# Editing a minibinder against a MaoC family dehydratase

The target is a MaoC family dehydratase from an Actinomycetota bacterium, or possibly one domain of it. Its binding site combines an exposed strand, a largely hydrophobic helical surface and the neighbouring loops.

Target sequence: MALNLAFLNRSYPSLETFKVDQEKINLFSNAIGDDNDYVKQGFASPTFLISIQMGAMEVALFDPELGLDYSKVVHGEQNFEYKKPVKAGDELSFISTIEDIKSKVGNDFITIRSDVKDALGQDVATLKATLIARGTDN

Starting binder, 67 residues: VIKIPMNLLFGDNGSEVVKIIKIFKKVLNGEELTEEERKILEKLAKLLRKADKKEIKSEDWEEFLKQ

Backbone model:
Amino acid sequence: MALNLAFLNRSYPSLETFKVDQEKINLFSNAIGDDNDYVKQGFASPTFLISIQMGAMEVALFDPELGLDYSKVVHGEQNFEYKKPVKAGDELSFISTIEDIKSKVGNDFITIRSDVKDALGQDVATLKATLIARGTDN
Amino acid sequence: VIKIPMNLLFGDNGSEVVKIIKIFKKVLNGEELTEEERKILEKLAKLLRKADKKEIKSEDWEEFLKQ
């Protein structure tokens, strides 16, 4: 077993808030080849927050005491749950938690939950990334 | 709830999450991608576009945006 199970439920606030603006919303939409009227009106697409979560969860993913060889990690599943929309002008904070650690048939499965709040501390979204460290034994 | 089976990116090398992190950082900074990064992003984009379209259709997206 390559992972330290004592890190289950450990939370890692991101070091900075993320300021959503029209430029970032446009950059993401263009990068995935999506062109929707609501994006032009300043609203992020349903999947936009993945682009921020990837950086925000690094503090958890790269914790050297967790024991994860992140060079061997693939992205298995991505979940999004929203309480309210994300729009240009929002300032978001991310707190990433190691929600689950499991080992199955030589693979380790890690679920990182990112809780997203606005500048007033209200819930915006919950994102879950399931990560798979393959070949951890055998 | 939006669920994306990112496992379609299995079969690349084992550093895939690290590459995805770098790609999104470059995207949000307006930076150019390498050819390898662009190919990975093409696969990601297909999954993300499909998920966006499904969510928009499965909910009253316009009503949600009015919150």
């Amino acid at each position: 077993m390559a992972l330290n199970l004592a890190f289950l439920n450990r939370s890692y606030p991101s070091l900075e808030t993320f300021k959503v603006d029209q430029e970032k919303i446009n950059l993401f939409s263009n990068a995935i080849g999506d062109d929707n009227d609501y994006v032009k009106q300043g609203f992020a697409s349903p999947t936009f927050l993945i682009s921020i979560q990837m950086g925000a969860m690094e503090v958890a993913l790269f914790d050297p005491e967790l024991g994860l060889d992140y060079s061997k990690v693939v992205h298995g599943e991505q979940n999004f749950e929203y309480k309210k929309p994300v729009k240009a002008g929002d300032e978001l904070s991310f707190i990433s938690t190691i929600e689950d650690i499991k080992s199955k048939v030589g693979n380790d499965f890690i679920t990182i939950r990112s809780d997203v709040k606005d500048a007033l501390g209200q819930d915006v979204a919950t994102l879950k990334a399931t990560l798979i460290a393959r070949g951890t034994d055998n | 709830v939006i669920k994306i089976p990112m496992n379609l990116l299995f079969g690349d090398n084992g550093s895939e999450v690290v590459k995805i992190i770098k790609i999104f950082k470059k995207v949000l900074n307006g930076e150019e991608l390498t050819e390898e990064e662009r190919k990975i992003l093409e696969k990601l984009a297909k999954l993300l576009r499909k998920a966006d379209k499904k969510e928009i259709k499965s909910e009253d997206w316009e009503e949600f945006l009015k919150q």

Every structure and binding outcome here is computed rather than measured.

The binder's opening strand pairs with target Gln78 and Phe80. Helix 2 covers target Met54, helix 3 crosses target Ile32 and Thr47, and helix 4 reaches target Tyr38 and Pro85. Each variant is made from the running best, initially the starting design. Residues belong to the binder unless marked as the target's.

## Tyrosine in place of Ile56

It would seem that this edit leaves predicted affinity about where it was. In helix 3, Ile56 touches target Tyr38, while the larger tyrosine also reaches target Asn36, Ser45 and Pro46. The wider contact brings no clear benefit, and the starting design stays.

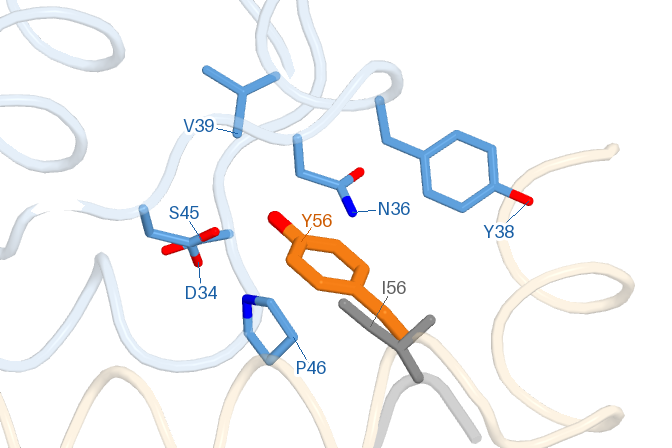
Tyrosine (orange) in place of Ile56 (gray), with target residues including Asn36, Tyr38 and Pro46 in blue. These views use one predicted model apiece and draw its polar contacts as dashes; the text counts only contacts that most of the models share.

## Phenylalanine in place of Leu65

Modelled binding strength for this variant seems level with the running best. The ring preserves this helix 4 position's contacts with target Tyr38 and Phe43 and adds target Pro85. Leucine apparently suffices and is retained.

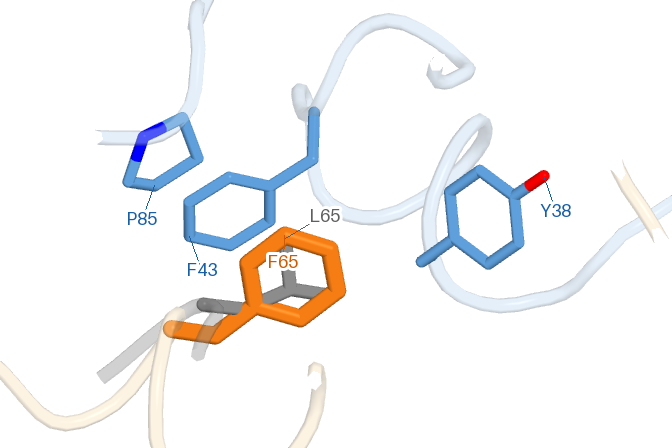
Phenylalanine in place of Leu65, with target Tyr38, Phe43 and Pro85.

## Valine in place of Ile2, tyrosine of Asn13, glutamine of Phe24, lysine of Arg49

Compared with the running best, this binder shows a large predicted loss of affinity. Polar Gln24 gives up the ring's contacts with target Phe28, Ile50 and Met54, and Lys49 loses a hydrogen bond to the backbone of target Ile32. The binder shifts, with Val2 pairing to target Tyr82 instead of Phe80, while Tyr13 finds no lasting partner. Lost hydrophobic burial probably contributes.

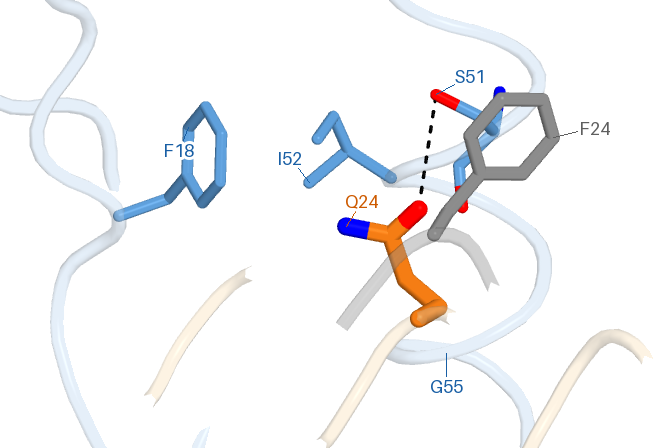
Glutamine in place of Phe24, old binder overlaid on the new pose, with target Ser51 and Ile52.

## Leucine in place of Ile21

This variant is predicted to bind about as well as the running best. Both isomers rest against target Met54 and Glu58 from helix 2, suggesting that either branching pattern fits. Ile21 stays.

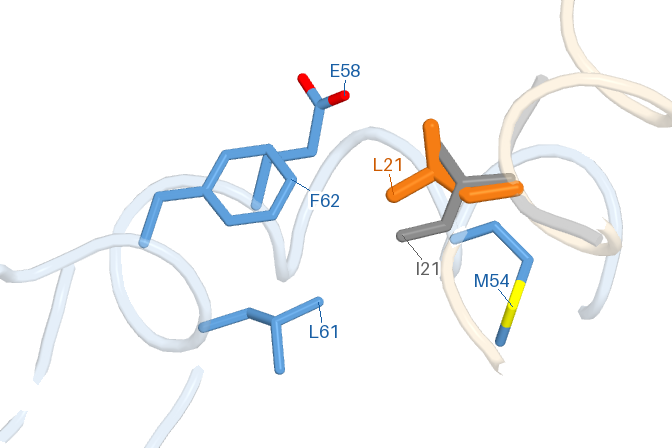
Leucine in place of Ile21, with target Met54, Glu58, Leu61 and Phe62.

## Lysine in place of Met6, tyrosine of Ile21, aspartate of Leu48, glutamine of Arg49

These edits are expected to lower affinity. Leu48 lies against target Phe28, Ile32 and Thr47, a mostly nonpolar patch that probably disfavours a carboxylate. The binder moves, and neither Asp48 nor Gln49 holds a steady contact. Lys6 loses the backbone bond to target Gly76, while Tyr21 still meets target Met54.

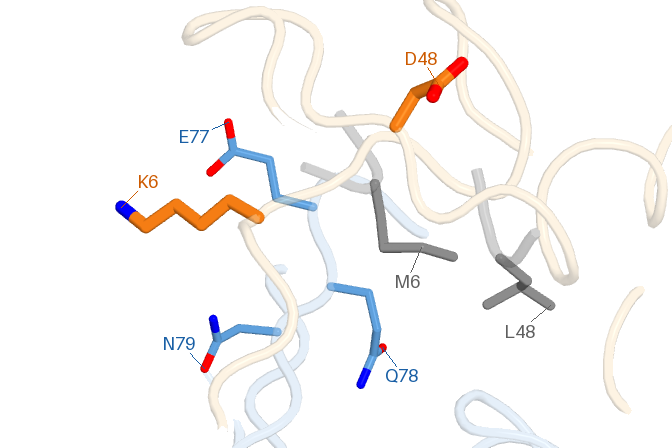
Lysine in place of Met6 and aspartate of Leu48, old binder overlaid on the new pose, with target Glu77, Gln78 and Asn79.

## Proline in place of Ile4, asparagine of Ile20, leucine of Phe24, arginine of Lys25

Think of this combination as a predicted downgrade to binding. Proline lacks an amide hydrogen, which may explain the lost strand pairing with target Gln78. In the shifted complex, Asn20 only grazes target Met54, and Leu24 retains just target Ser51. Arg25 preserves the salt bridge to target Glu58.

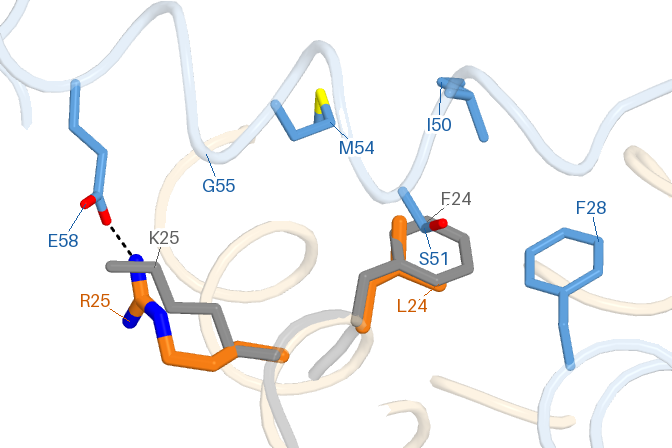
Leucine in place of Phe24 and arginine of Lys25, with target Phe28, Ser51, Met54 and Glu58.

## Serine in place of Val1

It would seem that this edit leaves predicted affinity higher. Valine leans on target Glu81, whereas serine hardly reaches it. Elsewhere, Arg49 gains target Asp34, and Trp61 exchanges target Tyr38 for target Tyr82 and Pro85. A small polar residue may suit the chain end, though the local contacts do not explain the gain. Ser1 joins the running best.

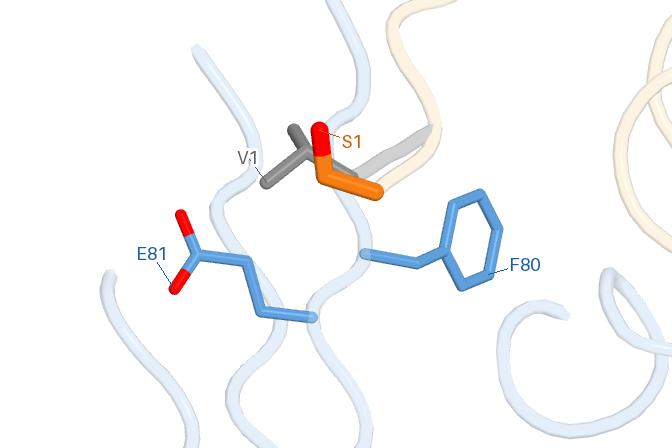
Serine in place of Val1, with target Phe80 and Glu81.

## Valine in place of Ile2, glutamate of Asp12, lysine of Arg49, proline of Glu55

Computed binding strength seems lower than for the running best. Val2 loses the pairing with target Phe80, and Lys49 the hydrogen bond to target Ile32. Pro55 leaves target Pro46 and may distort helix 3. Position 12 remains at the fringe, near target Arg134.

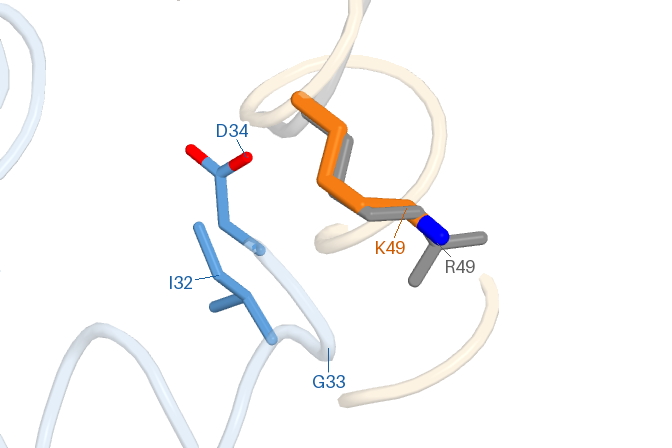
Lysine in place of Arg49, with target Ile32, Gly33 and Asp34.

## Arginine in place of Ile2, isoleucine of Val17, alanine of Leu28, isoleucine of Leu48

Against the running best, this binder shows a large loss of modelled affinity. Charged Arg2 abandons nonpolar target Pro46 and Phe80 and pairs with target Tyr82. Ile17 loses its backbone bond to target Val73, Ala28 falls short of target Ser51, and Ile48 misses target Phe28. Their separate costs are unknown.

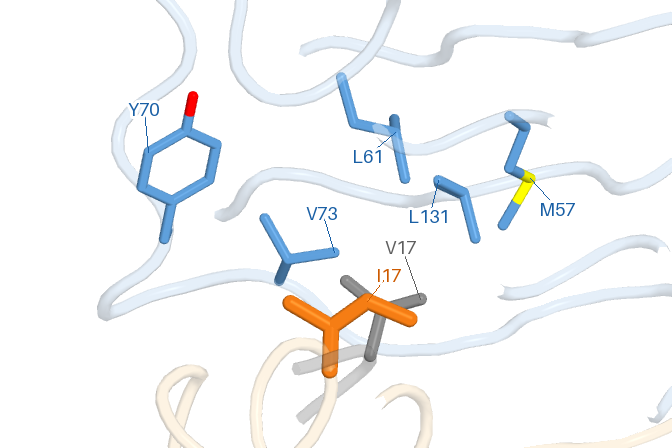
Isoleucine in place of Val17, with target Tyr70, Val73 and Leu131.

## Isoleucine in place of Phe24 and Val27, lysine of Arg49, methionine of Leu65

This variant is predicted to bind less well. Ile24 no longer reaches target Phe28 or Ile50, and Lys49 only brushes the loop beside target Ile32. These losses plausibly outweigh the new contact between Ile27 and target Leu27. Met65 keeps leucine's partners.

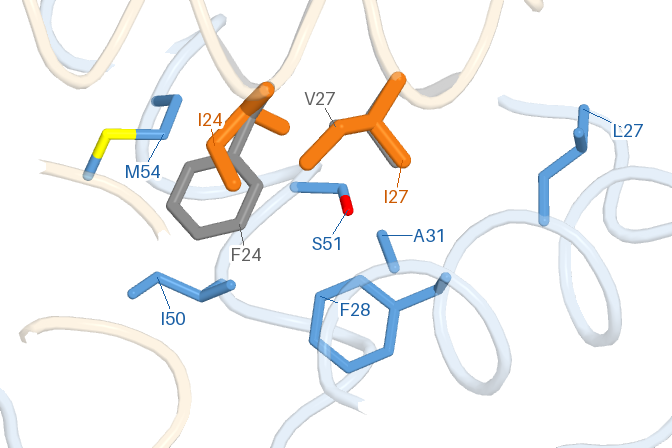
Isoleucine in place of Phe24 and Val27, with target Leu27, Phe28, Ala31 and Met54.

## Serine in place of Glu16, valine of Leu28, asparagine of Asp52, isoleucine of Leu65

These edits are expected to reduce affinity. Asn52 replaces a like-charge encounter with target Asp34 by a hydrogen bond, but forfeits the bond to target Ser45. Val28 draws back from target Ser51, Ser16 stays peripheral, and Ile65 adds target Pro85. Relieving the repulsion apparently does not offset the losses.

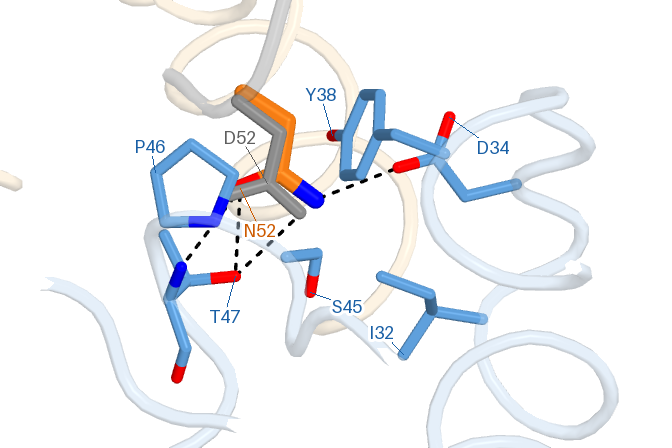
Asparagine in place of Asp52, with target Asp34, Ser45 and Thr47.

## Asparagine in place of Pro5, tyrosine of Ile56, leucine of Phe64, valine of Leu65

Think of this combination as a predicted upgrade to binding. Tyr56 hydrogen-bonds to target Asp34 and reaches target Asn36. The smaller Leu64 and Val65 keep their predecessors' partners. Asn5 scarcely meets the target, but nearby Lys3 gains a salt bridge to target Glu77. Tyr56 alone is neutral in the starting design, so the gain may depend on the other edits or on context. All four join Ser1 in the running best.

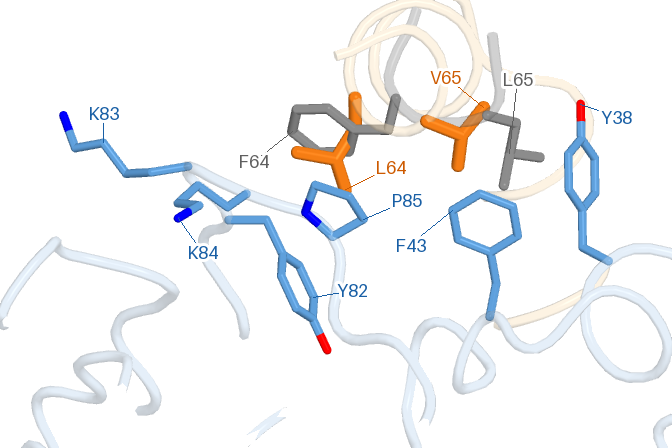
Leucine in place of Phe64 and valine of Leu65, with target Tyr38, Phe43, Tyr82 and Pro85.

## Leucine in place of Ile21, isoleucine of Val27, lysine of Arg49, aspartate of Glu55

It would seem that these edits leave predicted affinity far lower. Positions 21, 27 and 55 keep their partners, but Lys49 lacks arginine's bond to the backbone of target Ile32. That loss is a plausible contributor, though the contacts hardly explain so large a drop.

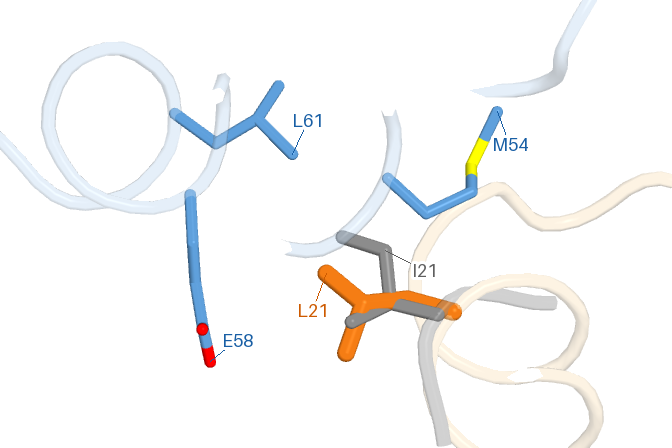
Leucine in place of Ile21, with target Met54, Glu58 and Leu61.

## Leucine in place of Gly11

Modelled binding strength seems lower than for the running best. Neither residue at this loop position steadily touches the target, yet Ile2 switches its pairing from target Phe80 to Tyr82. Glycine may permit a loop shape that keeps the strand in register.

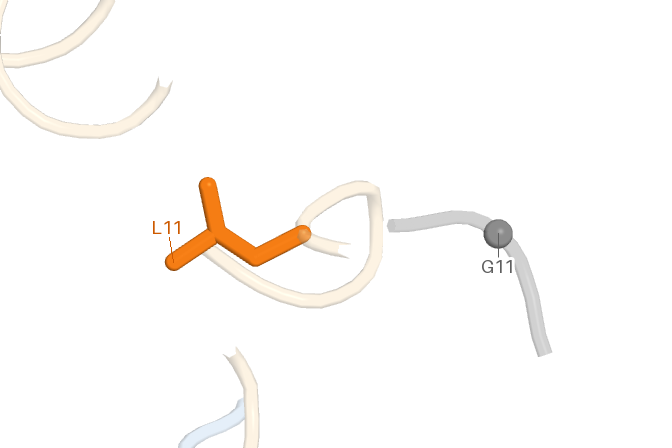
Leucine in place of Gly11, old binder overlaid on the new pose, with no target residue near enough to draw.

## Aspartate in place of Lys3, leucine of Asp12, alanine of Asp52, valine of Leu64

Compared with the running best, this binder shows a steep loss of computed affinity. Alanine cannot reproduce the side-chain hydrogen bonds to target Ser45 and Thr47. The binder shifts, and position 3 bridges to target Lys83 instead of Glu77, consistent with its reversed charge. Val64 retains only target Pro85, while Leu12 gains target Ile132 and Arg134.

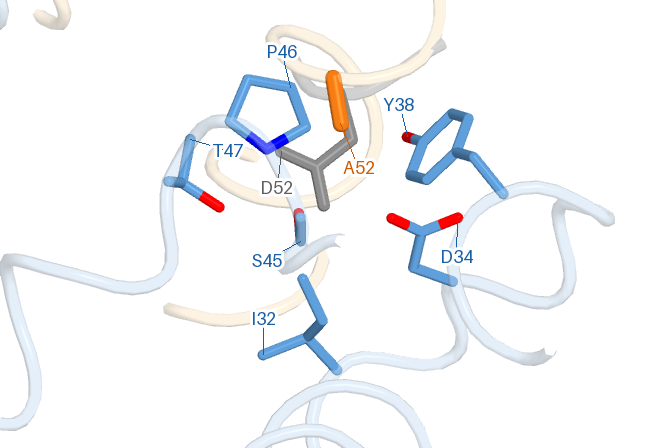
Alanine in place of Asp52, with target Ser45, Pro46 and Thr47.

## Aspartate in place of Leu28, phenylalanine of Gly30, glutamine of Ala51 and Asp52

This variant is predicted to bind much more weakly. Asp28 trades target Ser51 for a salt bridge to target Lys24, Phe30 meets target Glu23, and Gln51 has no stable partner. Gln52 loses the bond to target Ser45, and Ile2 slips from target Phe80. The new contacts seem poor compensation.

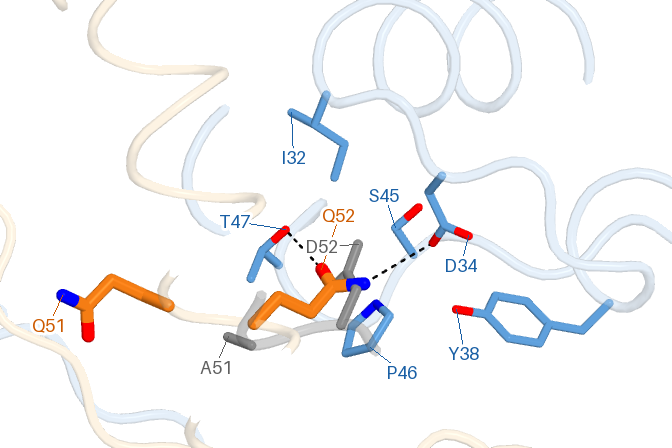
Glutamine in place of Ala51 and Asp52, with target Asp34, Ser45 and Thr47.

## Glutamate in place of Asp52

This edit is expected to lower affinity sharply. Glutamate keeps the charge and the bonds to target Thr47 but loses the bond to target Ser45. Arg49 and Tyr56 also lose their hydrogen bonds to target Ile32 and Asp34. One extra methylene appears enough to upset this polar network.

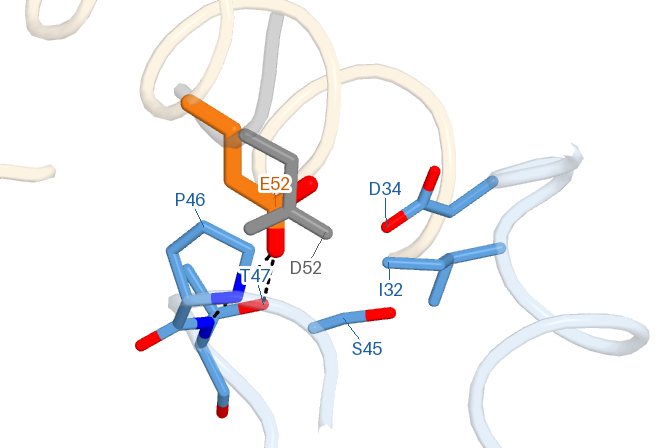
Glutamate in place of Asp52, with target Ile32, Asp34, Ser45 and Thr47.

## Tyrosine in place of Lys3 and Val27, serine of Ile4, glutamine of Asn13

Think of this set as a large predicted downgrade to binding. Tyr3 gives up the salt bridge to target Glu77 and bonds to target Glu81, while Ser4 pairs with target Phe80 instead of Gln78 as the binder moves. This slippage probably outweighs Tyr27's new bond to the backbone of target Leu27. Position 13 remains unengaged.

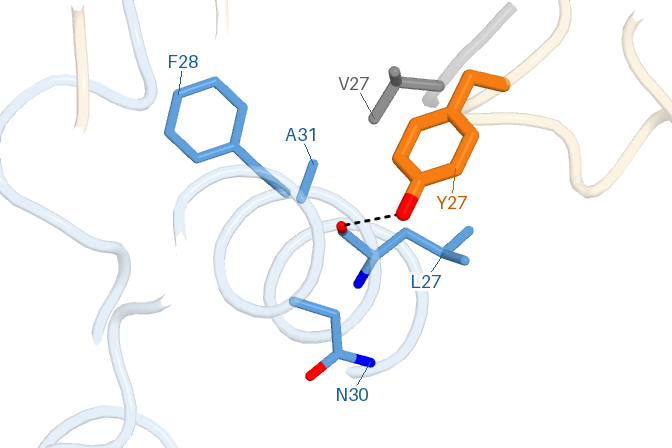
Tyrosine in place of Val27, with target Leu27, Phe28 and Ala31.

## Leucine in place of Ile2, asparagine of Lys3, phenylalanine of Val27, serine of Leu28

It would seem that these edits leave computed affinity lower. Leu2 preserves the pairing with target Phe80, and Phe27 adds target Leu27 and Phe28. However, neutral Asn3 loses the salt bridge, Ser28 only skims target Ser51, and Asp52 loses its bond to target Ser45. Any of these losses could contribute.

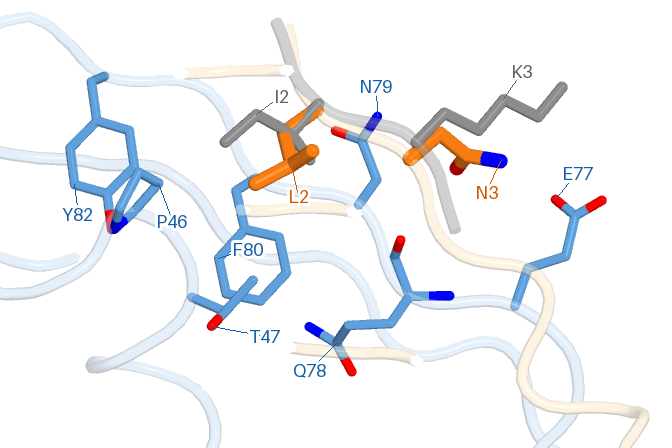
Leucine in place of Ile2 and asparagine of Lys3, with target Pro46, Glu77, Asn79 and Phe80.

## The final design and what the target wants

The overall best carries serine in place of Val1, asparagine of Pro5, tyrosine of Ile56, leucine of Phe64 and valine of Leu65. It is predicted to bind far better than the starting design.

Final sequence: SIKINMNLLFGDNGSEVVKIIKIFKKVLNGEELTEEERKILEKLAKLLRKADKKEYKSEDWEELVKQ

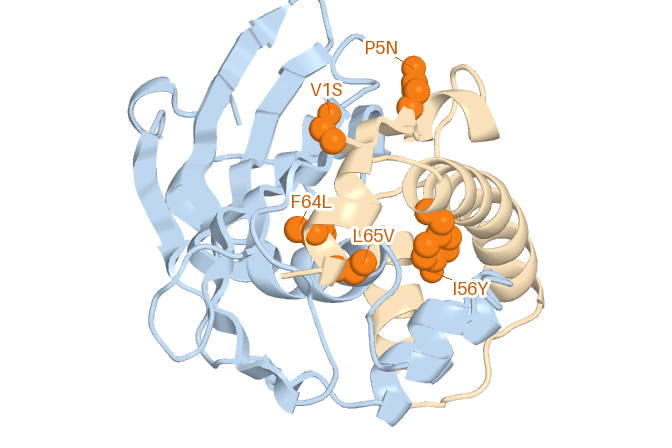
The final complex, with the target pale blue, the binder pale orange and side chains that differ from the start as orange spheres.

The predictions favor an opening strand held in register, with a hydrophobic residue at position 2 paired to target Phe80, Ile4 paired to target Gln78, and a positive Lys3 beside target Glu77. They prefer serine to valine at position 1 and glycine to leucine at position 11.

On the helical surface, they favor nonpolar side chains: aromatic Phe24 and aliphatic Leu48 against target Phe28 and Ile50, and either isoleucine or leucine at position 21. Helix 4 accommodates hydrophobic residues of several sizes.

At the target's polar loops, they favor the short Asp52 bonded to target Ser45 and Thr47, flanked by the hydrogen-bond donors Arg49 and Tyr56. Lengthening Asp52 is the clearest edit to avoid. Lysine at position 49, smaller residues at 24 or 28, and loss of the positive charge at 3 also look unfavorable, although that evidence comes only from combined edits.